Scientist: A lone phenylalanine stands out at a helical site on the target, the PTS lactose/cellobiose transporter subunit IIA from Clostridium.

The target sequence is: MAKDLMEMEGLIFEIIAHTGEARGYVFDALKAAKEGDFEKAKELMEKSEEESRIAHNVQTKLIQEEINGEGVQINMLLVHAQDQIMTAMSEQYLVAQMIELYKEMRGVK

The starting minibinder is: MSSFPDEVRVIFLELLEDAREQGLSVEEQADIAEAIVSAVDDAIALVEENGDDADGDALVYALESVRDAMETEVERLREEDARERRRSQ

In silico complex, binder last:
Amino acid sequence: MAKDLMEMEGLIFEIIAHTGEARGYVFDALKAAKEGDFEKAKELMEKSEEESRIAHNVQTKLIQEEINGEGVQINMLLVHAQDQIMTAMSEQYLVAQMIELYKEMRGVK
Amino acid sequence: MSSFPDEVRVIFLELLEDAREQGLSVEEQADIAEAIVSAVDDAIALVEENGDDADGDALVYALESVRDAMETEVERLREEDARERRRSQ
Repeated sequence: MAKDLMEMEGLIFEIIAHTGEARGYVFDALKAAKEGDFEKAKELMEKSEEESRIAHNVQTKLIQEEINGEGVQINMLLVHAQDQIMTAMSEQYLVAQMIELYKEMRGVK
Repeated sequence: MSSFPDEVRVIFLELLEDAREQGLSVEEQADIAEAIVSAVDDAIALVEENGDDADGDALVYALESVRDAMETEVERLREEDARERRRSQ
């Protein structure tokens, strides 16, 4: 039980770490698009989406495994990790729209 | 709290300046600013759909600040566009 709880905490922190990477990549992609380097922006967006996919896969495994018996701290930490995934997806959506606007402006008409 | 919303605000304003430097019309600049507002509203809605907690609330607050700044730019550009149309008549 205590060992299993530590493993679950580790997976939850893995979600947070991968989501942090995804958010870093999307920010870098936006900066690349601002500079007109749309090939780099695309590559960074793909890296961001890959990190989000990894985080989502871990989240899915945790949800499929029953976690309602691990206590309040684990549930609140998982909710936080889920919020981070959704935050990253929202940022990815916004940045994707901005990259398209930069493309339109810079003659990738 | 991430630095992302602050950086995004700066980049949005620079995107509009880039549009002006590339010769886009004031109407086109206003259309871009409105597209940004719409995208930020969509991002806020996605965050709010994920539930209420301190991290989500802070992100919404920051995104609302970006949206408000861009709404101010839309208003300015629409007024400038109206002045240009009057001068060209």

Colleague: Every structure and outcome here is a model's prediction, untested by experiment. The starting binder has no reliable placement on the target. Each variant is compared with the template, the best design so far.

Scientist: What's the verdict on glutamine 22 to glutamate, in the binder's first helix?

Colleague: Favourable: predicted binding improves, and this becomes the template. Glu22 forms a salt bridge with target Arg106, which probably helps fix the binder's position.

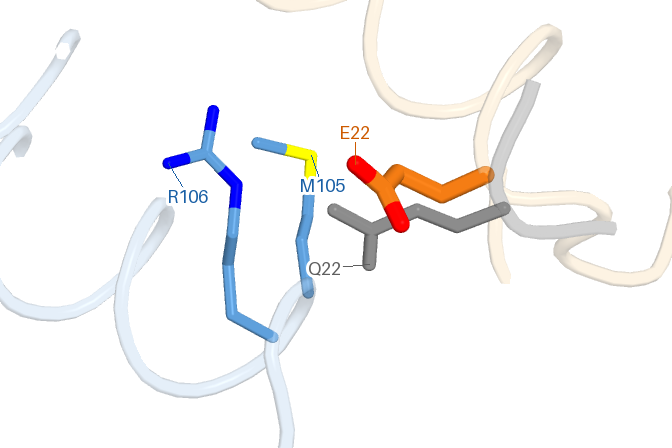
Glutamine 22 to glutamate, with the old side chain gray, the new one orange, and target Met105 and Arg106 blue. These views use one predicted model apiece and draw its polar contacts as dashes; a bond that most other predictions lack is treated as absent in the text.

Scientist: Binder Glu7, in that helix, grazes target Phe27. Does glutamate 7 to arginine make the association less stable?

Colleague: Yes, the modelled association is less stable. Arg7 rests against Phe27 and pairs with target Glu91, but also approaches target Arg23. That repulsion, with packing lost elsewhere, may outweigh the gains.

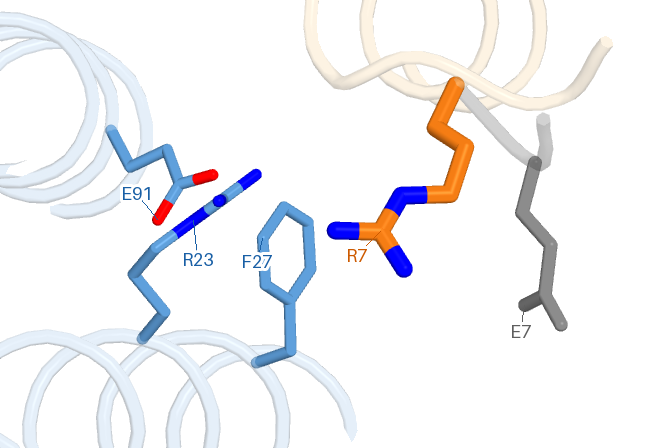
Glutamate 7 to arginine, with target Arg23, Phe27 and Glu91.

Scientist: Binder Ala19, also in helix 1, lies against target Met105. Does alanine 19 to methionine improve binding?

Colleague: No, predicted binding is far worse, with no dependable placement. There may be room here only for a small side chain.

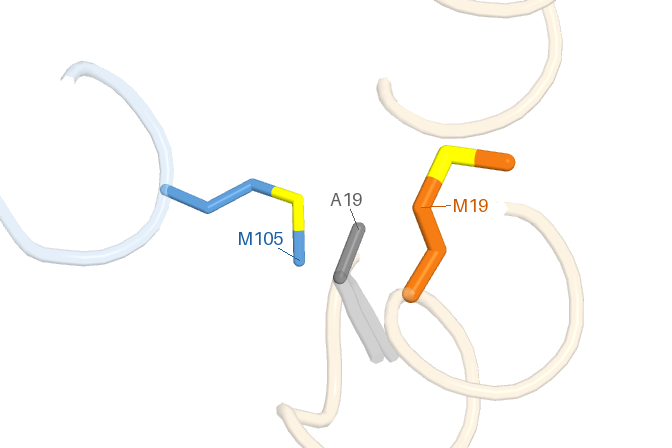
Alanine 19 to methionine, with target Met105.

Scientist: Nearby, binder Leu15 nestles among target Leu101, Tyr102 and Met105. True or false: leucine 15 to glutamate makes a weaker binder.

Colleague: True, it is predicted to be far weaker and has no clear placement. Burying a charge in that hydrophobic patch is probably costly.

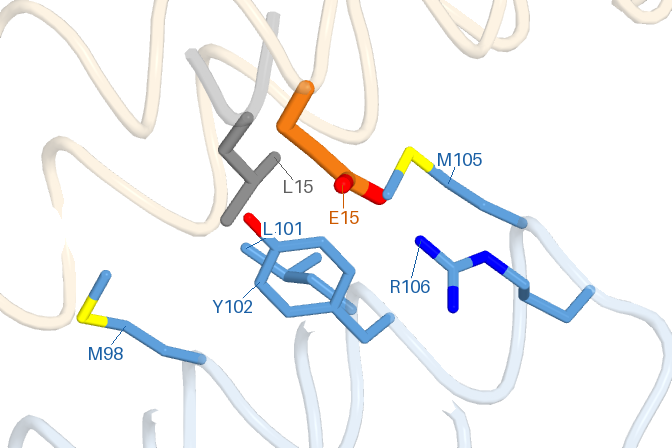
Leucine 15 to glutamate, overlaid on the template's pose, with target Met98, Leu101, Tyr102, Met105 and Arg106.

Scientist: What's the verdict on leucine 15 to phenylalanine plus glutamate 22 to phenylalanine, changing the partners of that patch and of target Arg106?

Colleague: Unfavourable, with far weaker computed binding and no settled pose. Crowding at position 15 or loss of the salt bridge could each be responsible.

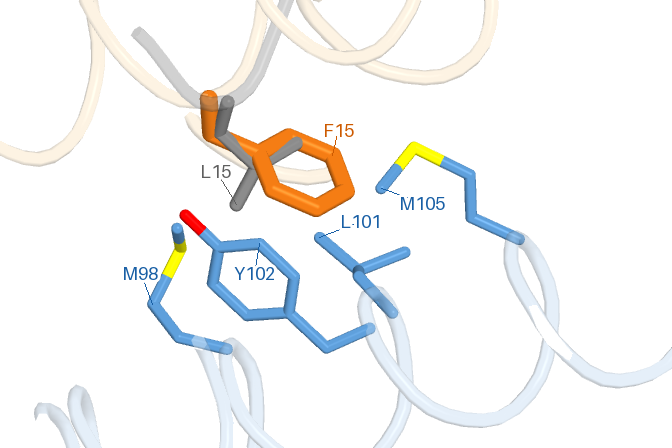
Leucine 15 to phenylalanine, with target Met98, Leu101, Tyr102 and Met105.

Scientist: Binder Glu14, in helix 1, forms a salt bridge with target Lys34, and the binder's loop residue Asp53 touches target Asp83. Does glutamate 14 to leucine with aspartate 53 to arginine destabilize the association?

Colleague: Yes, predicted stability falls. Leu14 only brushes target Lys34 and Tyr102, and Arg53 hardly reaches target Gln82 and Met86. The missing salt bridge is a plausible cause, though the two substitutions' effects aren't separated.

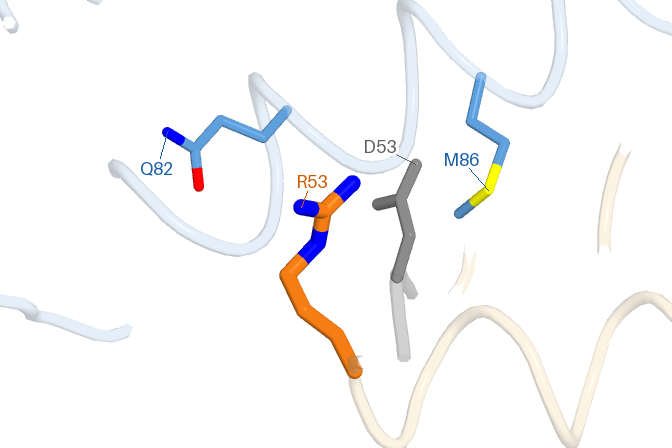
Aspartate 53 to arginine, with the template overlaid on the new pose beside target Gln82 and Met86.

Scientist: Binder Glu22 pairs with target Arg106, while Tyr61, in the binder's third helix, has no lasting target contact. Does glutamate 22 to glutamine with tyrosine 61 to phenylalanine improve binding?

Colleague: No, modelled binding is far worse. Like the starting design, this Gln22 variant can't be placed reliably, which suggests the negative charge matters.

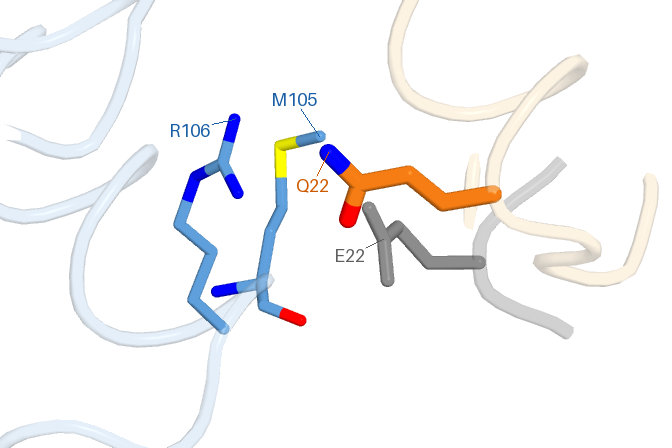
Glutamate 22 to glutamine, with target Met105 and Arg106.

Scientist: Binder Asp18, in helix 1, hydrogen-bonds to target Tyr102. True or false: aspartate 18 to tyrosine weakens binding.

Colleague: True, predicted binding is far weaker and the pose becomes uncertain. The ring may be too bulky to replace that short polar link.

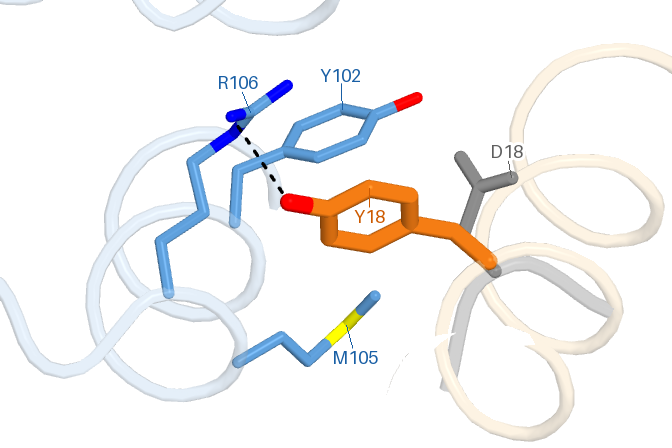
Aspartate 18 to tyrosine, with target Tyr102, Met105 and Arg106.

Scientist: What's the verdict on glutamate 14 to alanine, changing only the partner of target Lys34?

Colleague: Unfavourable, with weaker binding expected. Ala14 just skims target Tyr102, and binder Phe4 loses its packing against target Phe27 and Leu94. This supports a role for the Lys34 salt bridge.

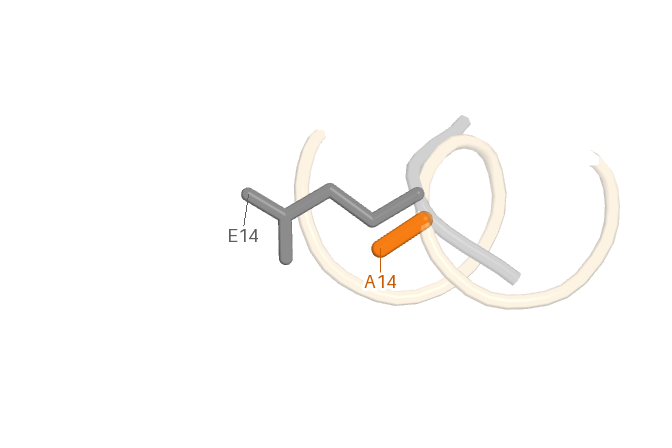
Glutamate 14 to alanine, with the template overlaid on the new pose and no target residue close enough to draw.

Scientist: Binder Leu63, in helix 3, sits against target Leu94. Does leucine 63 to aspartate make the association less stable?

Colleague: Yes, computed stability drops. The binder shifts and Asp63 hydrogen-bonds to target Ser90, but several packing contacts disappear. The new bond apparently can't repay that loss.

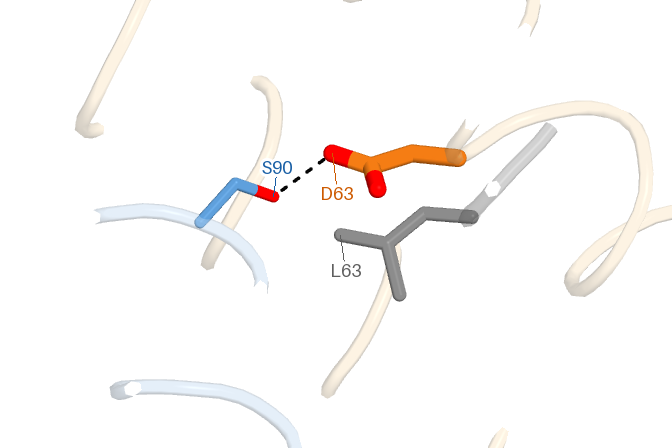
Leucine 63 to aspartate, with the template overlaid on the new pose beside target Ser90.

Scientist: Binder Ile11, in helix 1, contacts target Leu30 and Met98. Does isoleucine 11 to leucine improve binding?

Colleague: Yes, the predicted gain is large, and Leu11 joins Glu22 in the template. It keeps both contacts and adds target Phe27, while packing rearranges elsewhere. Leucine branches farther from the backbone, which may fit this hydrophobic surface better.

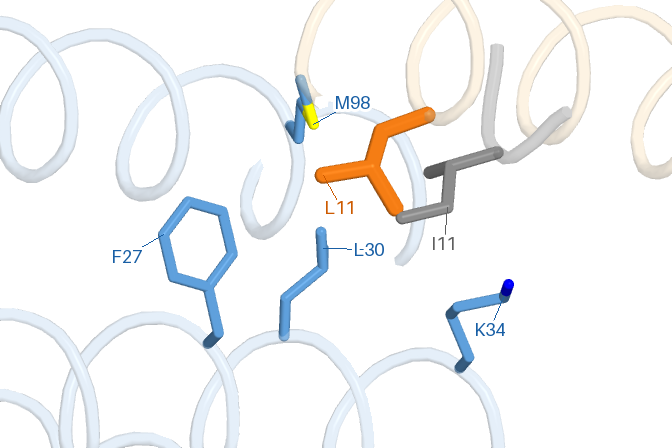
Isoleucine 11 to leucine, with target Phe27, Leu30, Lys34 and Met98.

Scientist: Binder Leu24, in a loop, grazes target Met105, and binder Asp55, in helix 3, lies against the like-charged target Asp83. True or false: leucine 24 to phenylalanine with aspartate 55 to leucine weakens binding.

Colleague: False; predicted binding barely shifts, so the template stays. Phe24 presses against Met105, and Leu55 against target Val79 and Asp83. The contacts don't explain why added packing and less repulsion bring no gain.

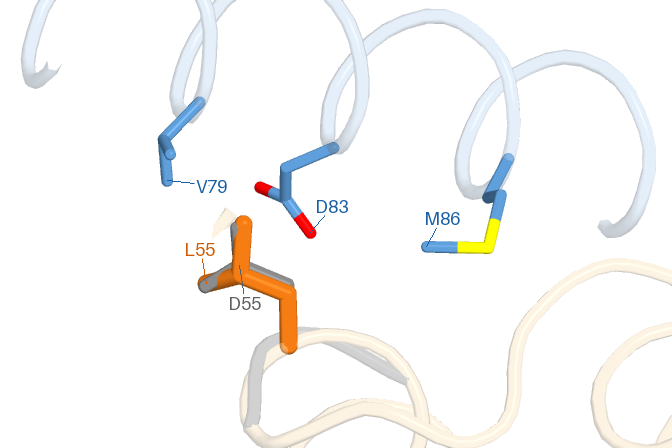
Aspartate 55 to leucine, with target Val79, Asp83 and Met86.

Scientist: Binder Ala39, in helix 2, touches target Gln97. What's the verdict on alanine 39 to glutamate?

Colleague: Unfavourable, with weaker modelled binding. Glu39 still touches Gln97 but gains no salt bridge, so it may shed water without compensation.

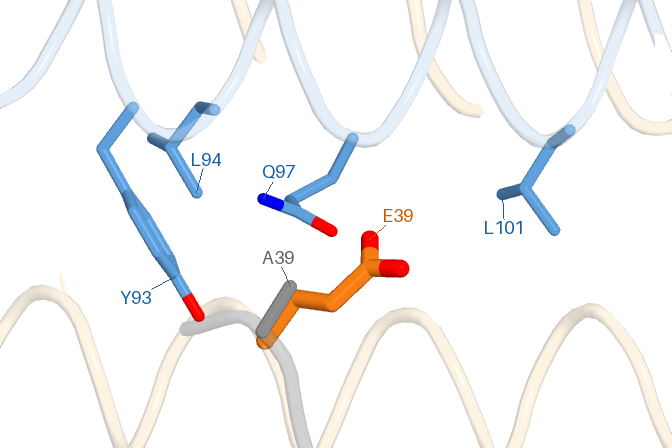
Alanine 39 to glutamate, with target Tyr93, Leu94, Gln97 and Leu101.

Scientist: In helix 1, binder Glu7 and Val8 only brush target Phe27 and Leu94, respectively. Does glutamate 7 to arginine with valine 8 to isoleucine destabilize the association?

Colleague: No, it is predicted to become more stable, and both substitutions enter the template. Arg7 and Ile8 each lean on Phe27, probably enclosing its ring better. Arg7 alone is unfavourable in the earlier template, but Leu11 is now present too, so Ile8 can't take sole credit.

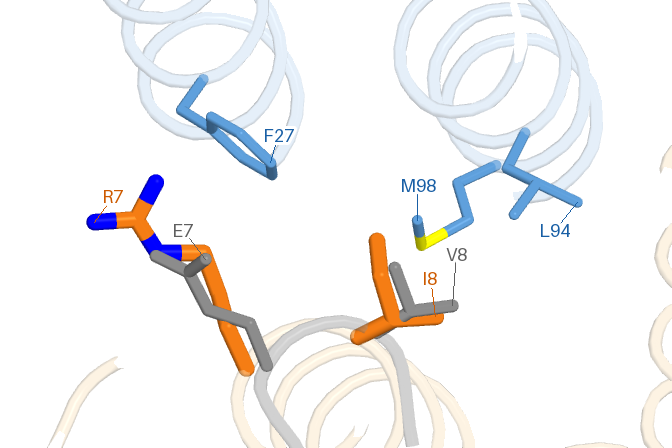
Valine 8 to isoleucine and glutamate 7 to arginine, with target Phe27, Leu94 and Met98.

Scientist: Binder Ala58, in helix 3, has no persistent target contact. Does alanine 58 to glycine improve binding?

Colleague: No, it's predicted to be roughly neutral and isn't kept. Gly58 makes no lasting contact either, so the lost methyl group probably matters little to the interface.

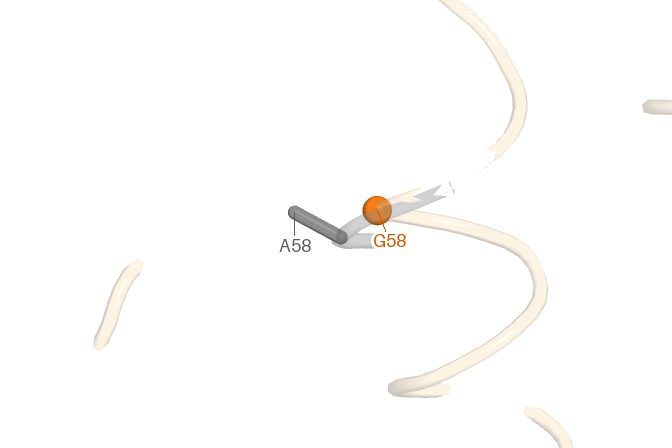
Alanine 58 to glycine, with no target residue close enough to draw.

Scientist: Binder Leu11 touches target Phe27, Leu30 and Met98, and binder Glu14 pairs with target Lys34. True or false: leucine 11 to isoleucine with glutamate 14 to asparagine makes a weaker binder.

Colleague: True, computed binding is far weaker, without a trustworthy pose. Giving up leucine's fit and the salt bridge together probably compounds the damage.

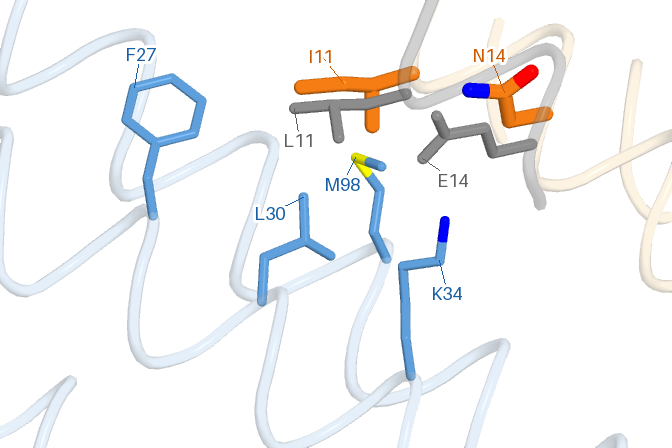
Leucine 11 to isoleucine and glutamate 14 to asparagine, with target Phe27, Leu30, Lys34 and Met98.

Scientist: Binder Asp42, in helix 2, touches and hydrogen-bonds to target Tyr93. What's the verdict on aspartate 42 to glutamate?

Colleague: Neutral. Predicted binding is about the same, so Asp42 stays. Glu42 keeps the packing without the hydrogen bond, suggesting that bond adds little.

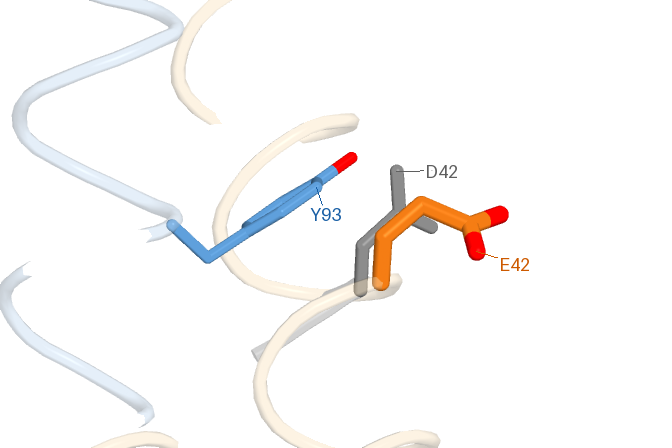
Aspartate 42 to glutamate, with target Tyr93.

Scientist: Binder Arg9, in helix 1, has no consistent target partner. Does arginine 9 to lysine make the association less stable?

Colleague: No, modelled stability is about the same, and the template is unchanged. Lys9 keeps the charge and also lacks a partner, which probably explains it.

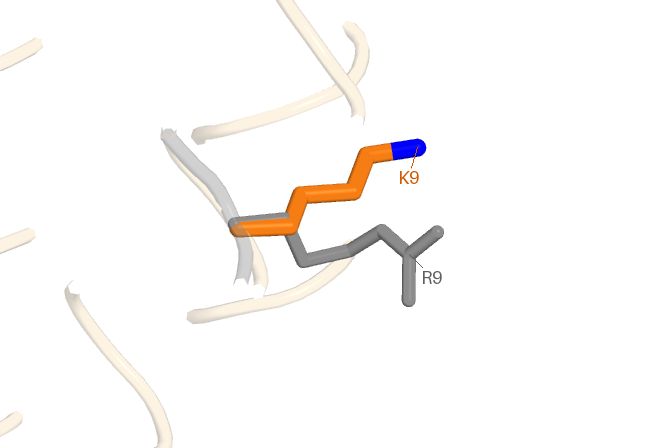
Arginine 9 to lysine, with no target residue close enough to draw.

Scientist: Which design is best overall?

Colleague: The one carrying Arg7, Ile8, Leu11 and Glu22. It has a confidently modelled interface and far better predicted binding than the start.

Its sequence is: MSSFPDRIRVLFLELLEDAREEGLSVEEQADIAEAIVSAVDDAIALVEENGDDADGDALVYALESVRDAMETEVERLREEDARERRRSQ

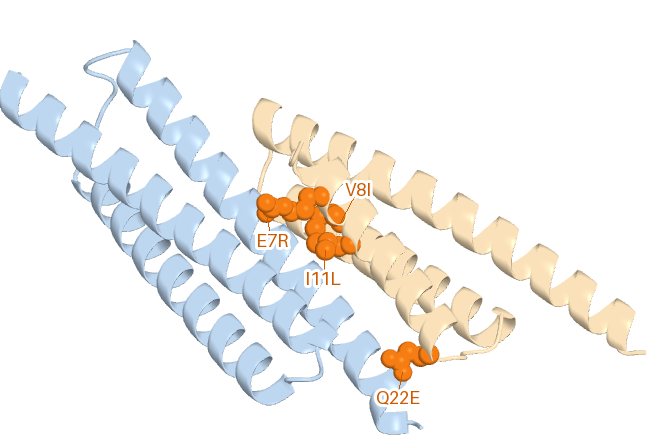
The final complex, with the target pale blue, the binder pale orange and side chains that differ from the start as orange spheres.

Scientist: What does this target want from a binder?

Colleague: The predictions favour a first helix with closely fitted, mostly hydrophobic side chains: Leu11 against target Phe27, Leu30 and Met98, Arg7 and Ile8 together beside Phe27, and Leu15 among target Met98, Leu101, Tyr102 and Met105. Along its edge they favour acidic residues, with Glu14, Asp18 and Glu22 meeting target Lys34, Tyr102 and Arg106, respectively. They also favour keeping alanine at binder positions 19 and 39, and avoiding negative charge at 15, 39 and 63, a bulky ring at 18, or the loss of either salt bridge.